# Tuning a nanobody against S-adenosylmethionine tRNA ribosyltransferase

The starting design was a 118-residue nanobody resting against helices and loops of S-adenosylmethionine tRNA ribosyltransferase from Rhodobacterales. All structures and binding effects here were computed, not measured, and may be mistaken.

The target, possibly one domain of the protein: MSPPRDRIAEEILRQCHARGRGKTICPSEVARALADEWRALMPEVRDVARGLAEEGRIAVYRKGEVVSDHDTGGVIRLGLPPG

The starting nanobody: QVQLQESGGGLVQPGGSLRLSCIASGRTSDIVQVGWFRQVPGKERTFVSGIYIDDGSTYYVNSVKGRFTISRDRAKNTVYLQMNSLKPEDTAVYYCAAEVLLSVSLYWGQGTQVTVSS

Predicted complex (target, then binder):
């Protein structure tokens, strides 16, 4: 059974706030905290993260820079928005 | 548990300025971030700017950088959005929202209309 989307959102926020501004997490860190079969959860973690980023609660980073658009399949990281 | 009230909206000409206010009441000590959002009829509400209450760090979407300034007055539990160099595309209902620590849901105000027109 997949975790509810609210549980995923809560875990993203918890980990990003715990890491603090100026630092990032890998989305897999969220998935691993929520499920043994974490790889299957990765698409939903990314989707929930995008929604949180649209609300200004986190930012999605690629190569250290905030991105706001489509998922190209590249490596992304999550964190608090830059100051 | 947290209540928000916006004010300061109105009708203004292009190039003009307005200052929006968001007064928070209730359990305000748990608020981590206050953000401003705006909504044009027929479209989804979109993020504009946010401020972290603890250290005052701010964040803006690109379309408003350099024109809008978010700030806070801790003593009044109030967050402001100073909007300068207003354009017709800034016309929207503006909402403030509060993020409470570890809460998935945001607390929303009722909105204030901003209209930029000749």
């Amino acid at each position: 059974m997949s975790p509810p989307r609210d549980r995923i959102a809560e875990e993203i926020l918890r980990q990003c706030h715990a890491r603090g501004r100026g630092k990032t997490i890998c989305p897999s860190e969220v998935a691993r905290a929520l499920a043994d079969e974490w790889r299957a959860l990765m698409p939903e973690v990314r989707d929930v993260a995008r929604g949180l980023a649209e609300e200004g609660r986190i930012a999605v980073y690629r190569k250290g820079e905030v991105v706001s658009d489509h998922d190209t399949g590249g490596v992304i990281r999550l964190g608090l928005p830059p100051g | 548990q947290v209540q928000l009230q916006e004010s300061g909206g109105g009708l203004v000409q292009p190039g003009g300025s307005l200052r929006l206010s968001c007064i928070a009441s209730g359990r305000t000590s748990d608020i981590v971030q206050v953000g401003w959002f705006r909504q044009v009829p027929g479209k989804e509400r979109t993020f504009v700017s946010g401020i972290y209450i603890d250290d005052g760090s701010t964040y803006y979407v690109n379309s408003v950088k350099g024109r809008f300034t978010i700030s806070r007055d801790r003593a009044k539990n109030t967050v402001y959005l100073q909007m300068n160099s207003l354009k017709p595309e800034d016309t929207a209902v503006y909402y403030c929202a509060a993020e409470v620590l570890l809460s998935v849901s945001l607390y929303w105000g009722q909105g204030t209309q901003v209209t930029v027109s000749s």

Numbering runs sequentially along each chain, without an antibody scheme. The binder's CDR3 loop gathered around target Arg57, with a salt bridge from Glu99, backbone hydrogen bonds from Ser103 and Val104, and packing from Leu106. Its CDR2 loop faced target Arg21, pairing with it through Asp54 and Asp55. Framework residues Phe37 and Phe47 lay against target Glu55.

Each step mutated the incumbent, the best design so far.

## 1. Leucine 106 to asparagine

Binder Leu106, in CDR3, leaned on target Arg57. Replacing it with asparagine was predicted to be strongly deleterious, and the starting design stayed. The variant could not be placed reliably on the target. A short polar amide is probably a poor substitute for leucine against the hydrocarbon stretch of an arginine.

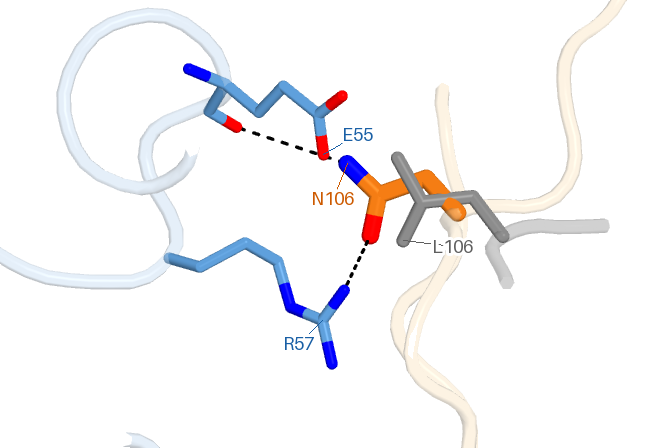
Leucine 106 (gray) to asparagine (orange), with target Glu55 and Arg57 (blue). In every panel, a dashed line is a polar contact in that particular model; the text counts only contacts that most of the models share.

## 2. Valine 104 to alanine

In CDR3, Val104 touched target Asp6, Ala9 and Glu10. Trimming it to alanine was predicted to be beneficial, giving a new incumbent.

Ala104 lost contact with target Ala9 but kept the other two, along with its backbone bond to target Arg57. Binder Tyr52 gained a hydrogen bond to that arginine's backbone, and binder Leu101 reached target His17. The smaller side chain may have let the loop settle more comfortably against the helix.

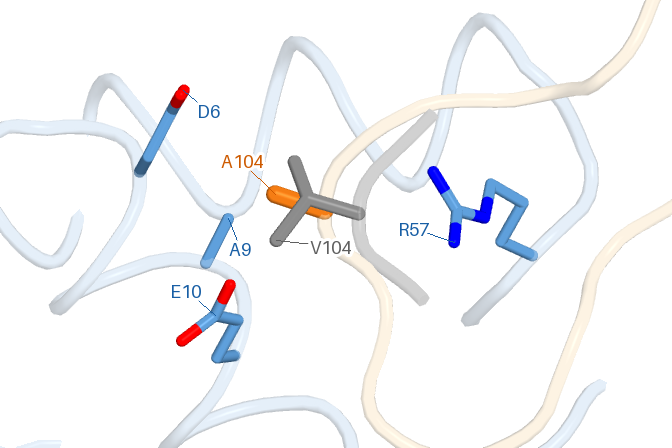
Valine 104 to alanine, with target Asp6, Ala9, Glu10 and Arg57.

## 3. Leucine 102 to threonine and alanine 104 to leucine

These CDR3 mutations replaced Leu102, which lay against target Arg14, and Ala104, beside target Asp6 and Glu10. Together they were predicted to be strongly deleterious and were dropped. No dependable binding arrangement emerged. Crowding at 104 would fit step 2, but lost packing at 102 could equally be responsible.

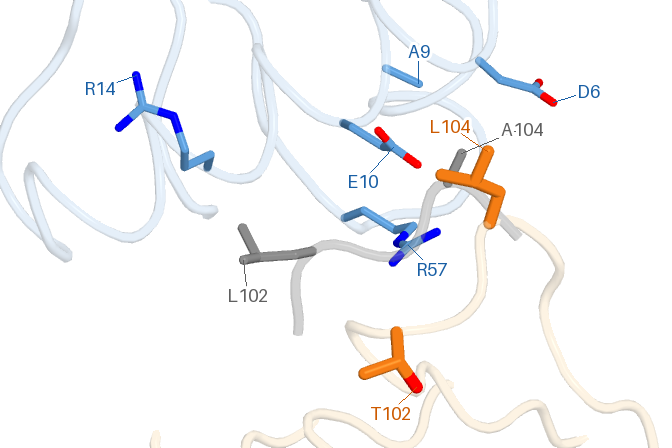
Leucine 102 to threonine and alanine 104 to leucine, with target Asp6, Ala9, Glu10, Arg14 and Arg57.

## 4. Serine 105 to asparagine

Ser105 of CDR3 only grazed target Arg57. Asparagine here was predicted to be neutral, so serine remained. The new residue brushed target Asp6 and Arg57, while binder Leu101 left target His17. Neither side chain seemed engaged enough to matter much.

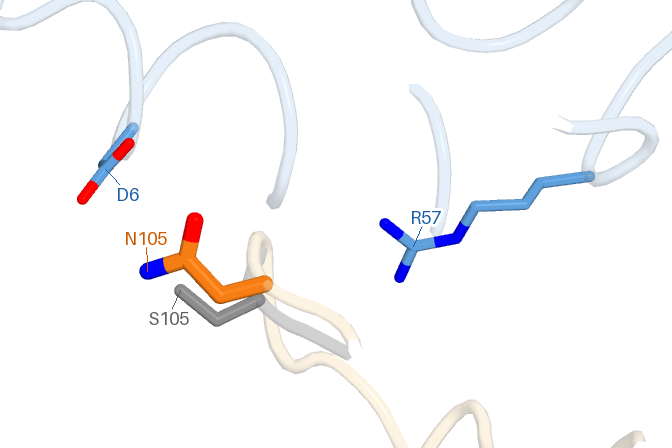
Serine 105 to asparagine, with target Asp6 and Arg57.

## 5. Threonine 58 to serine

Thr58 in CDR2 made only glancing contact with target Pro82 and Gly83. The mutation was predicted to be deleterious and was not kept.

Serine made the same faint contacts, but binder Tyr52 and Leu101 lost the ones they had gained in step 2. The local contacts did not explain the result, though threonine's extra methyl group may have helped shape the loop.

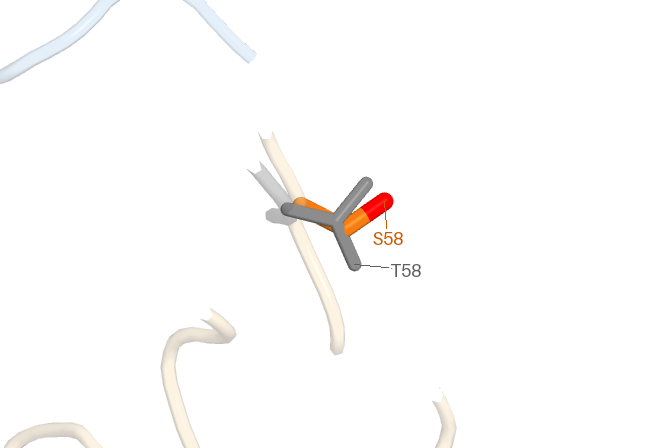
Threonine 58 to serine, with no target residue near enough to draw.

## 6. Serine 57 to aspartate

The binder's Ser57, in CDR2, touched target Arg21 and hydrogen-bonded to it. Aspartate was predicted to be strongly deleterious, leaving the incumbent unchanged.

An acid beside an arginine looks attractive, yet no convincing complex formed in the model. With binder Asp54 and Asp55 already nearby, another negative charge may have strained the loop.

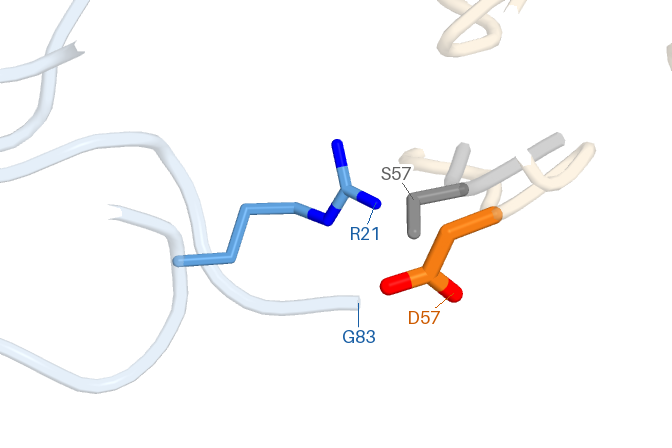
Serine 57 to aspartate, with target Arg21 and Gly83.

## 7. Valine 32 to phenylalanine

Val32 in CDR1 scarcely reached target His17. Enlarging it to phenylalanine was predicted to be strongly deleterious, and valine stayed. The binder's placement became uncertain, perhaps because the ring had no room at the interface or among the binder's own loops.

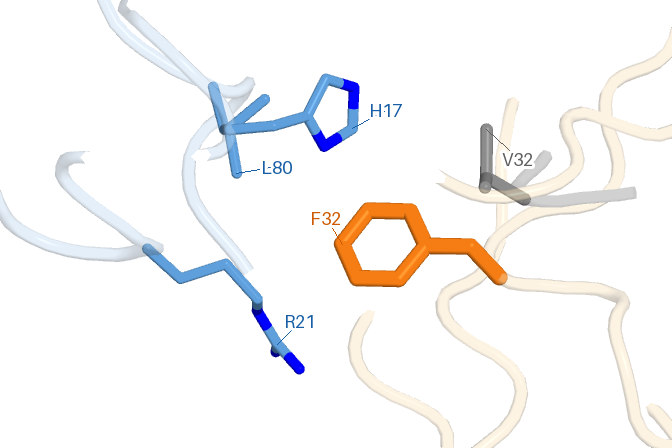
Valine 32 to phenylalanine, with target His17, Arg21 and Leu80.

## 8. Tyrosine 52 to arginine and serine 57 to tyrosine

In CDR2, Tyr52 rested on target Arg21 and Pro81 and bonded to the backbone of target Arg57, while binder Ser57 bonded to target Arg21. Predicted to be deleterious, the double mutation was set aside.

Binder Tyr57 spread over target Arg21 and Pro81 through Gly83, hydrogen-bonding to that tail's backbone. However, binder Arg52 put a positive charge close to target Arg21, and binder Leu101 lost target His17. Repulsion may have outweighed the new contacts, although neither mutation was tested alone.

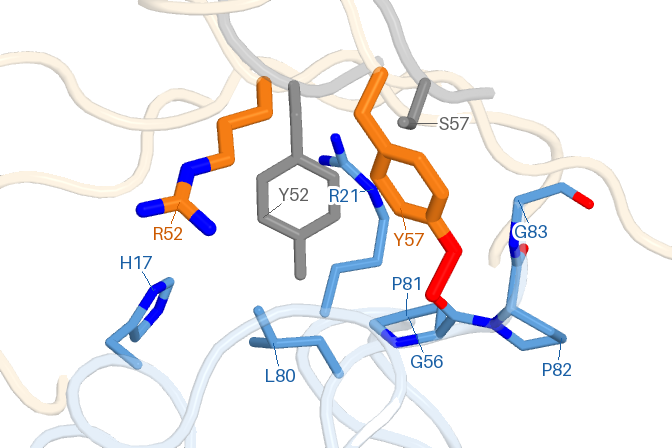
Tyrosine 52 to arginine and serine 57 to tyrosine, with target residues including Arg21, Pro81, Pro82 and Gly83.

## 9. Tyrosine 52 to leucine and serine 103 to histidine

This step again replaced binder Tyr52, beside target Arg21 and Pro81, along with CDR3's Ser103, whose backbone bonded to target Arg57. The pair was predicted to be beneficial, and both entered the incumbent.

Leu52 nestled against target Arg21 and Leu80, and His103 preserved the backbone bond. Binder Gln33 replaced the tyrosine as a partner for the backbone of target Arg57, while binder Leu101 lost target His17. A compact, uncharged residue at 52 may have fitted better, but the credit belongs to the pair.

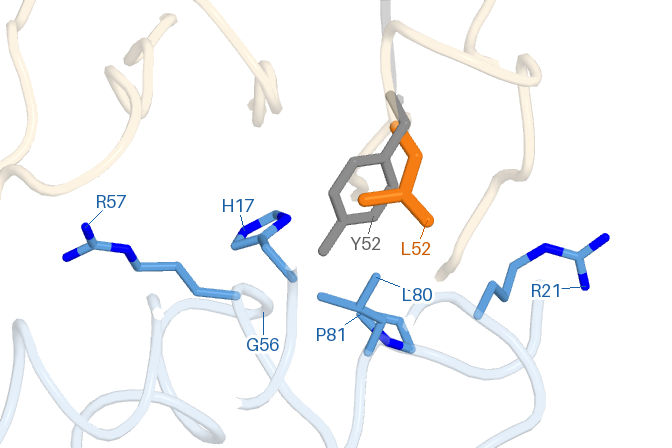
Tyrosine 52 to leucine, with target residues including Arg21, Arg57, Leu80 and Pro81.

## 10. Glutamine 33 to aspartate

Gln33 in CDR1 now lay against target Arg57 and bonded to its backbone. Switching to aspartate was predicted to be strongly deleterious, so glutamine was retained. The modelled complex was unreliable. Aspartate is shorter and lacks the amide's hydrogen bond donor, so it probably could not maintain that link.

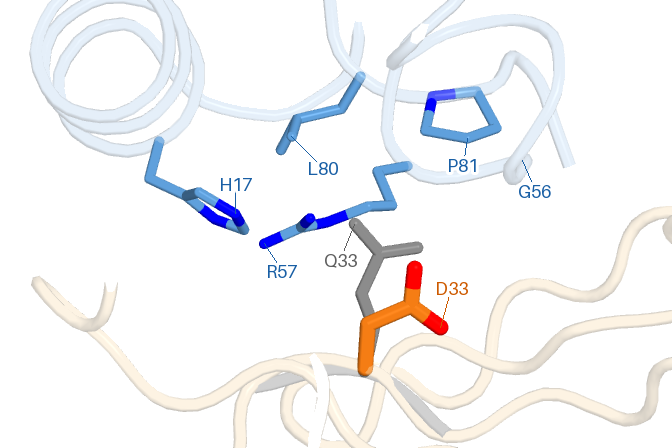
Glutamine 33 to aspartate, overlaid on the incumbent's pose, with target residues including His17, Gly56 and Arg57.

## 11. Histidine 103 to tyrosine

His103 in CDR3 held target Arg57 through its own backbone. Tyrosine was predicted to be neutral and was not adopted. The bond persisted, and binder Ala104 added a backbone bond to target Glu10. Serine, histidine and tyrosine all supported the same contact, suggesting that the main chain did the work here.

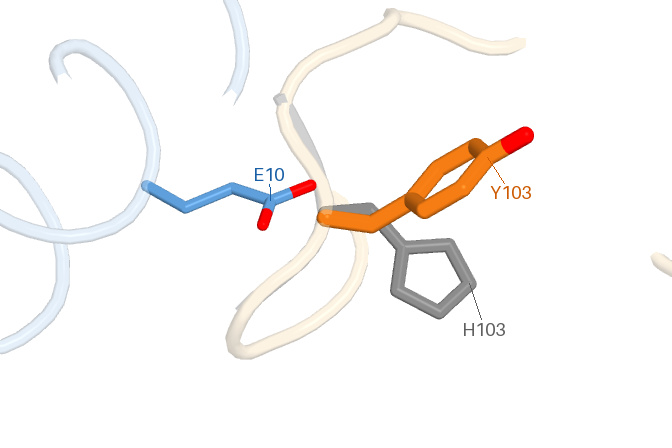
Histidine 103 to tyrosine, with target Glu10.

## 12. Leucine 106 to aspartate

Binder Leu106 still sat against target Arg57. An aspartate in its place was predicted to be strongly deleterious and was discarded. No trustworthy placement was found. As with asparagine, losing nonpolar surface was a likely cause, and nearby target Glu55 may also have repelled the acid.

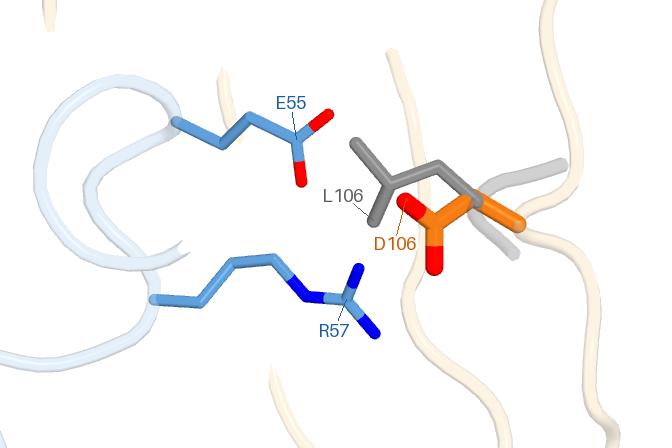
Leucine 106 to aspartate, overlaid on the incumbent's pose, with target Glu55 and Arg57.

## 13. Leucine 106 to phenylalanine

Next, an aromatic ring replaced the same leucine beside target Arg57. This too was predicted to be strongly deleterious, and leucine stayed. The binder again lacked a well-defined position. Hydrophobicity alone was apparently insufficient, and the site seemed to need leucine's size and shape as well.

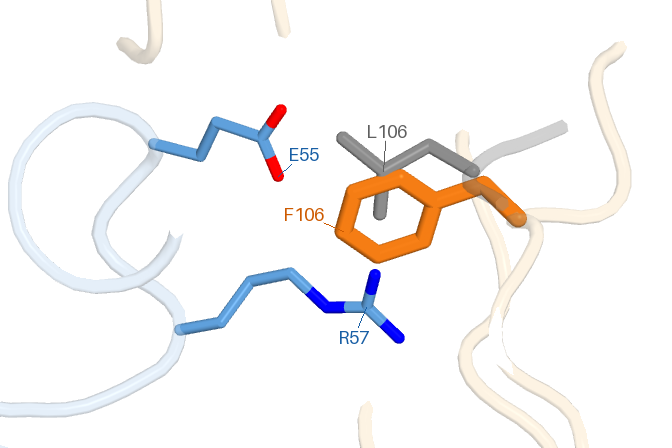
Leucine 106 to phenylalanine, with target Glu55 and Arg57.

## 14. Leucine 102 to lysine

Leu102 in CDR3 rested on target Arg14. With lysine predicted to be deleterious, the incumbent held. Lys102 gave up that packing and only skimmed target Glu10. Its positive charge probably made it a poor neighbor for the arginine.

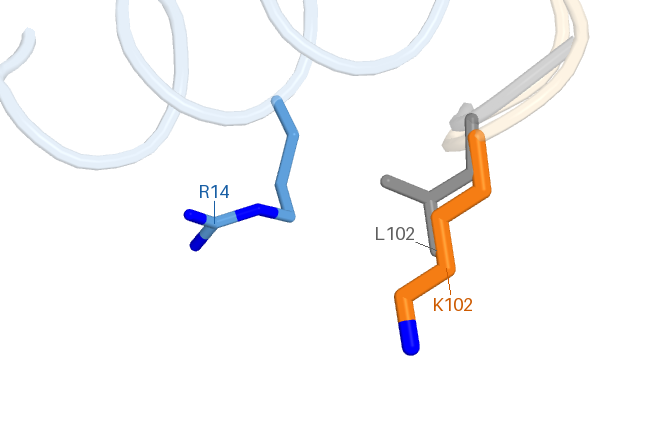
Leucine 102 to lysine, with target Arg14.

## 15. Glutamine 33 to threonine

Binder Gln33, bonded to the backbone of target Arg57, was changed to threonine. The effect was predicted to be strongly deleterious, and the mutation was dropped. No credible complex resulted. Since both charged aspartate and uncharged threonine fared badly, glutamine's reach probably mattered.

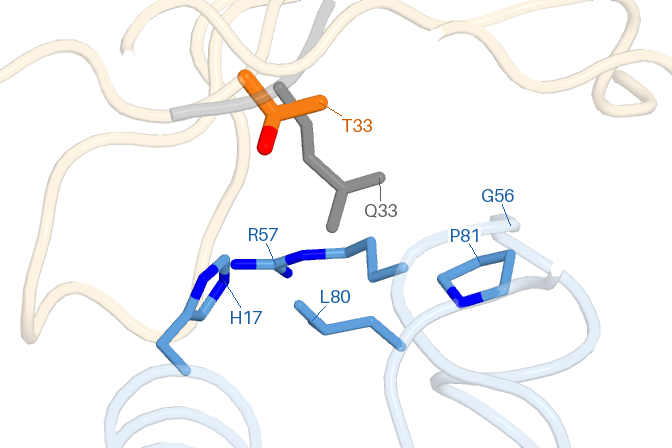
Glutamine 33 to threonine, with target residues including His17, Gly56 and Arg57.

## 16. Glutamate 99 to glutamine

Glu99 in CDR3 formed a salt bridge with target Arg57 and a hydrogen bond with target His17. Exchanging its acid for an amide was predicted to be beneficial, and the variant became the incumbent.

Gln99 hydrogen-bonded to target Arg57 and touched target Leu13, while binder Gln33 took over the bond to target His17. An amide generally costs less to remove from water than a carboxylate, which may have more than repaid the lost salt bridge.

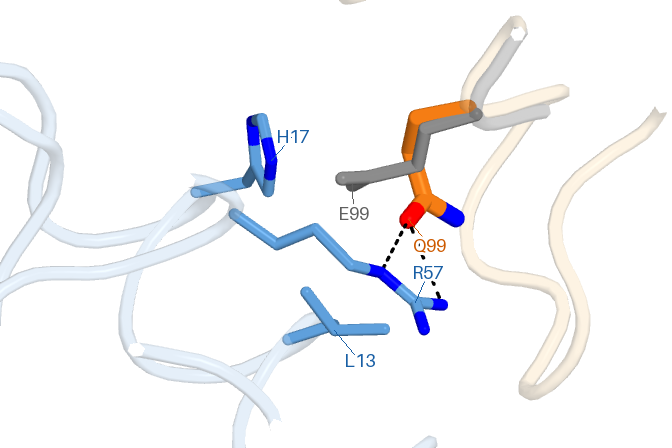
Glutamate 99 to glutamine, with target Leu13, His17 and Arg57.

## The final design

The best design carried tyrosine 52 to leucine, glutamate 99 to glutamine, serine 103 to histidine and valine 104 to alanine. Together they were predicted to be strongly beneficial relative to the start, with a confidently modelled interface.

Its sequence: QVQLQESGGGLVQPGGSLRLSCIASGRTSDIVQVGWFRQVPGKERTFVSGILIDDGSTYYVNSVKGRFTISRDRAKNTVYLQMNSLKPEDTAVYYCAAQVLLHASLYWGQGTQVTVSS

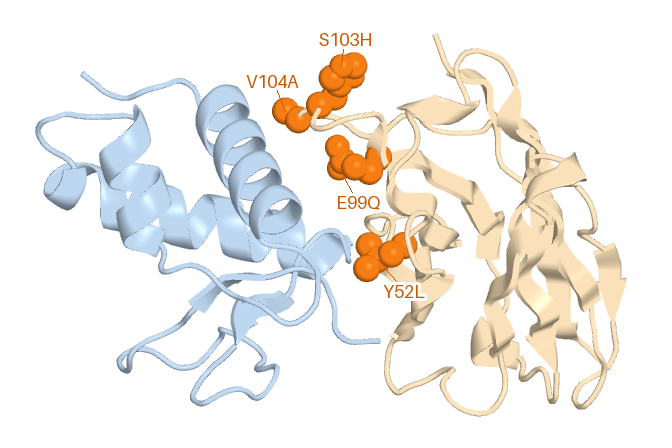
The whole final complex, with the target pale blue, the binder pale orange and side chains that differ from the start as orange spheres.

## What this target wants

The predictions favored surrounding target Arg57 with uncharged partners: long amides at binder positions 33 and 99, backbone hydrogen bonds from 103 and 104, and leucine at 106. Along the target helix from Asp6 to His17, they favored a small alanine at binder 104 and a nonpolar leucine at 102. Binder positions 103 and 105 tolerated the side chains tried.

Around target Arg21, the preferred design offered Leu52 for packing, Ser57 for a hydrogen bond and Asp55 for a salt bridge. Binder Phe37, Phe47 and Tyr59 covered target Glu55, Gly56 and Pro81, though, like Asp55, they were never varied.

The predictions argued against shortening binder Gln33, replacing Leu106, putting a large ring at 32 or trimming Thr58 to serine. They also disfavored designs with added positive charge near the target's arginines, and acids at binder 33, 57 or 106 fared worse still. On this surface, fit and hydrogen bond reach appeared to count for more than simply pairing opposite charges.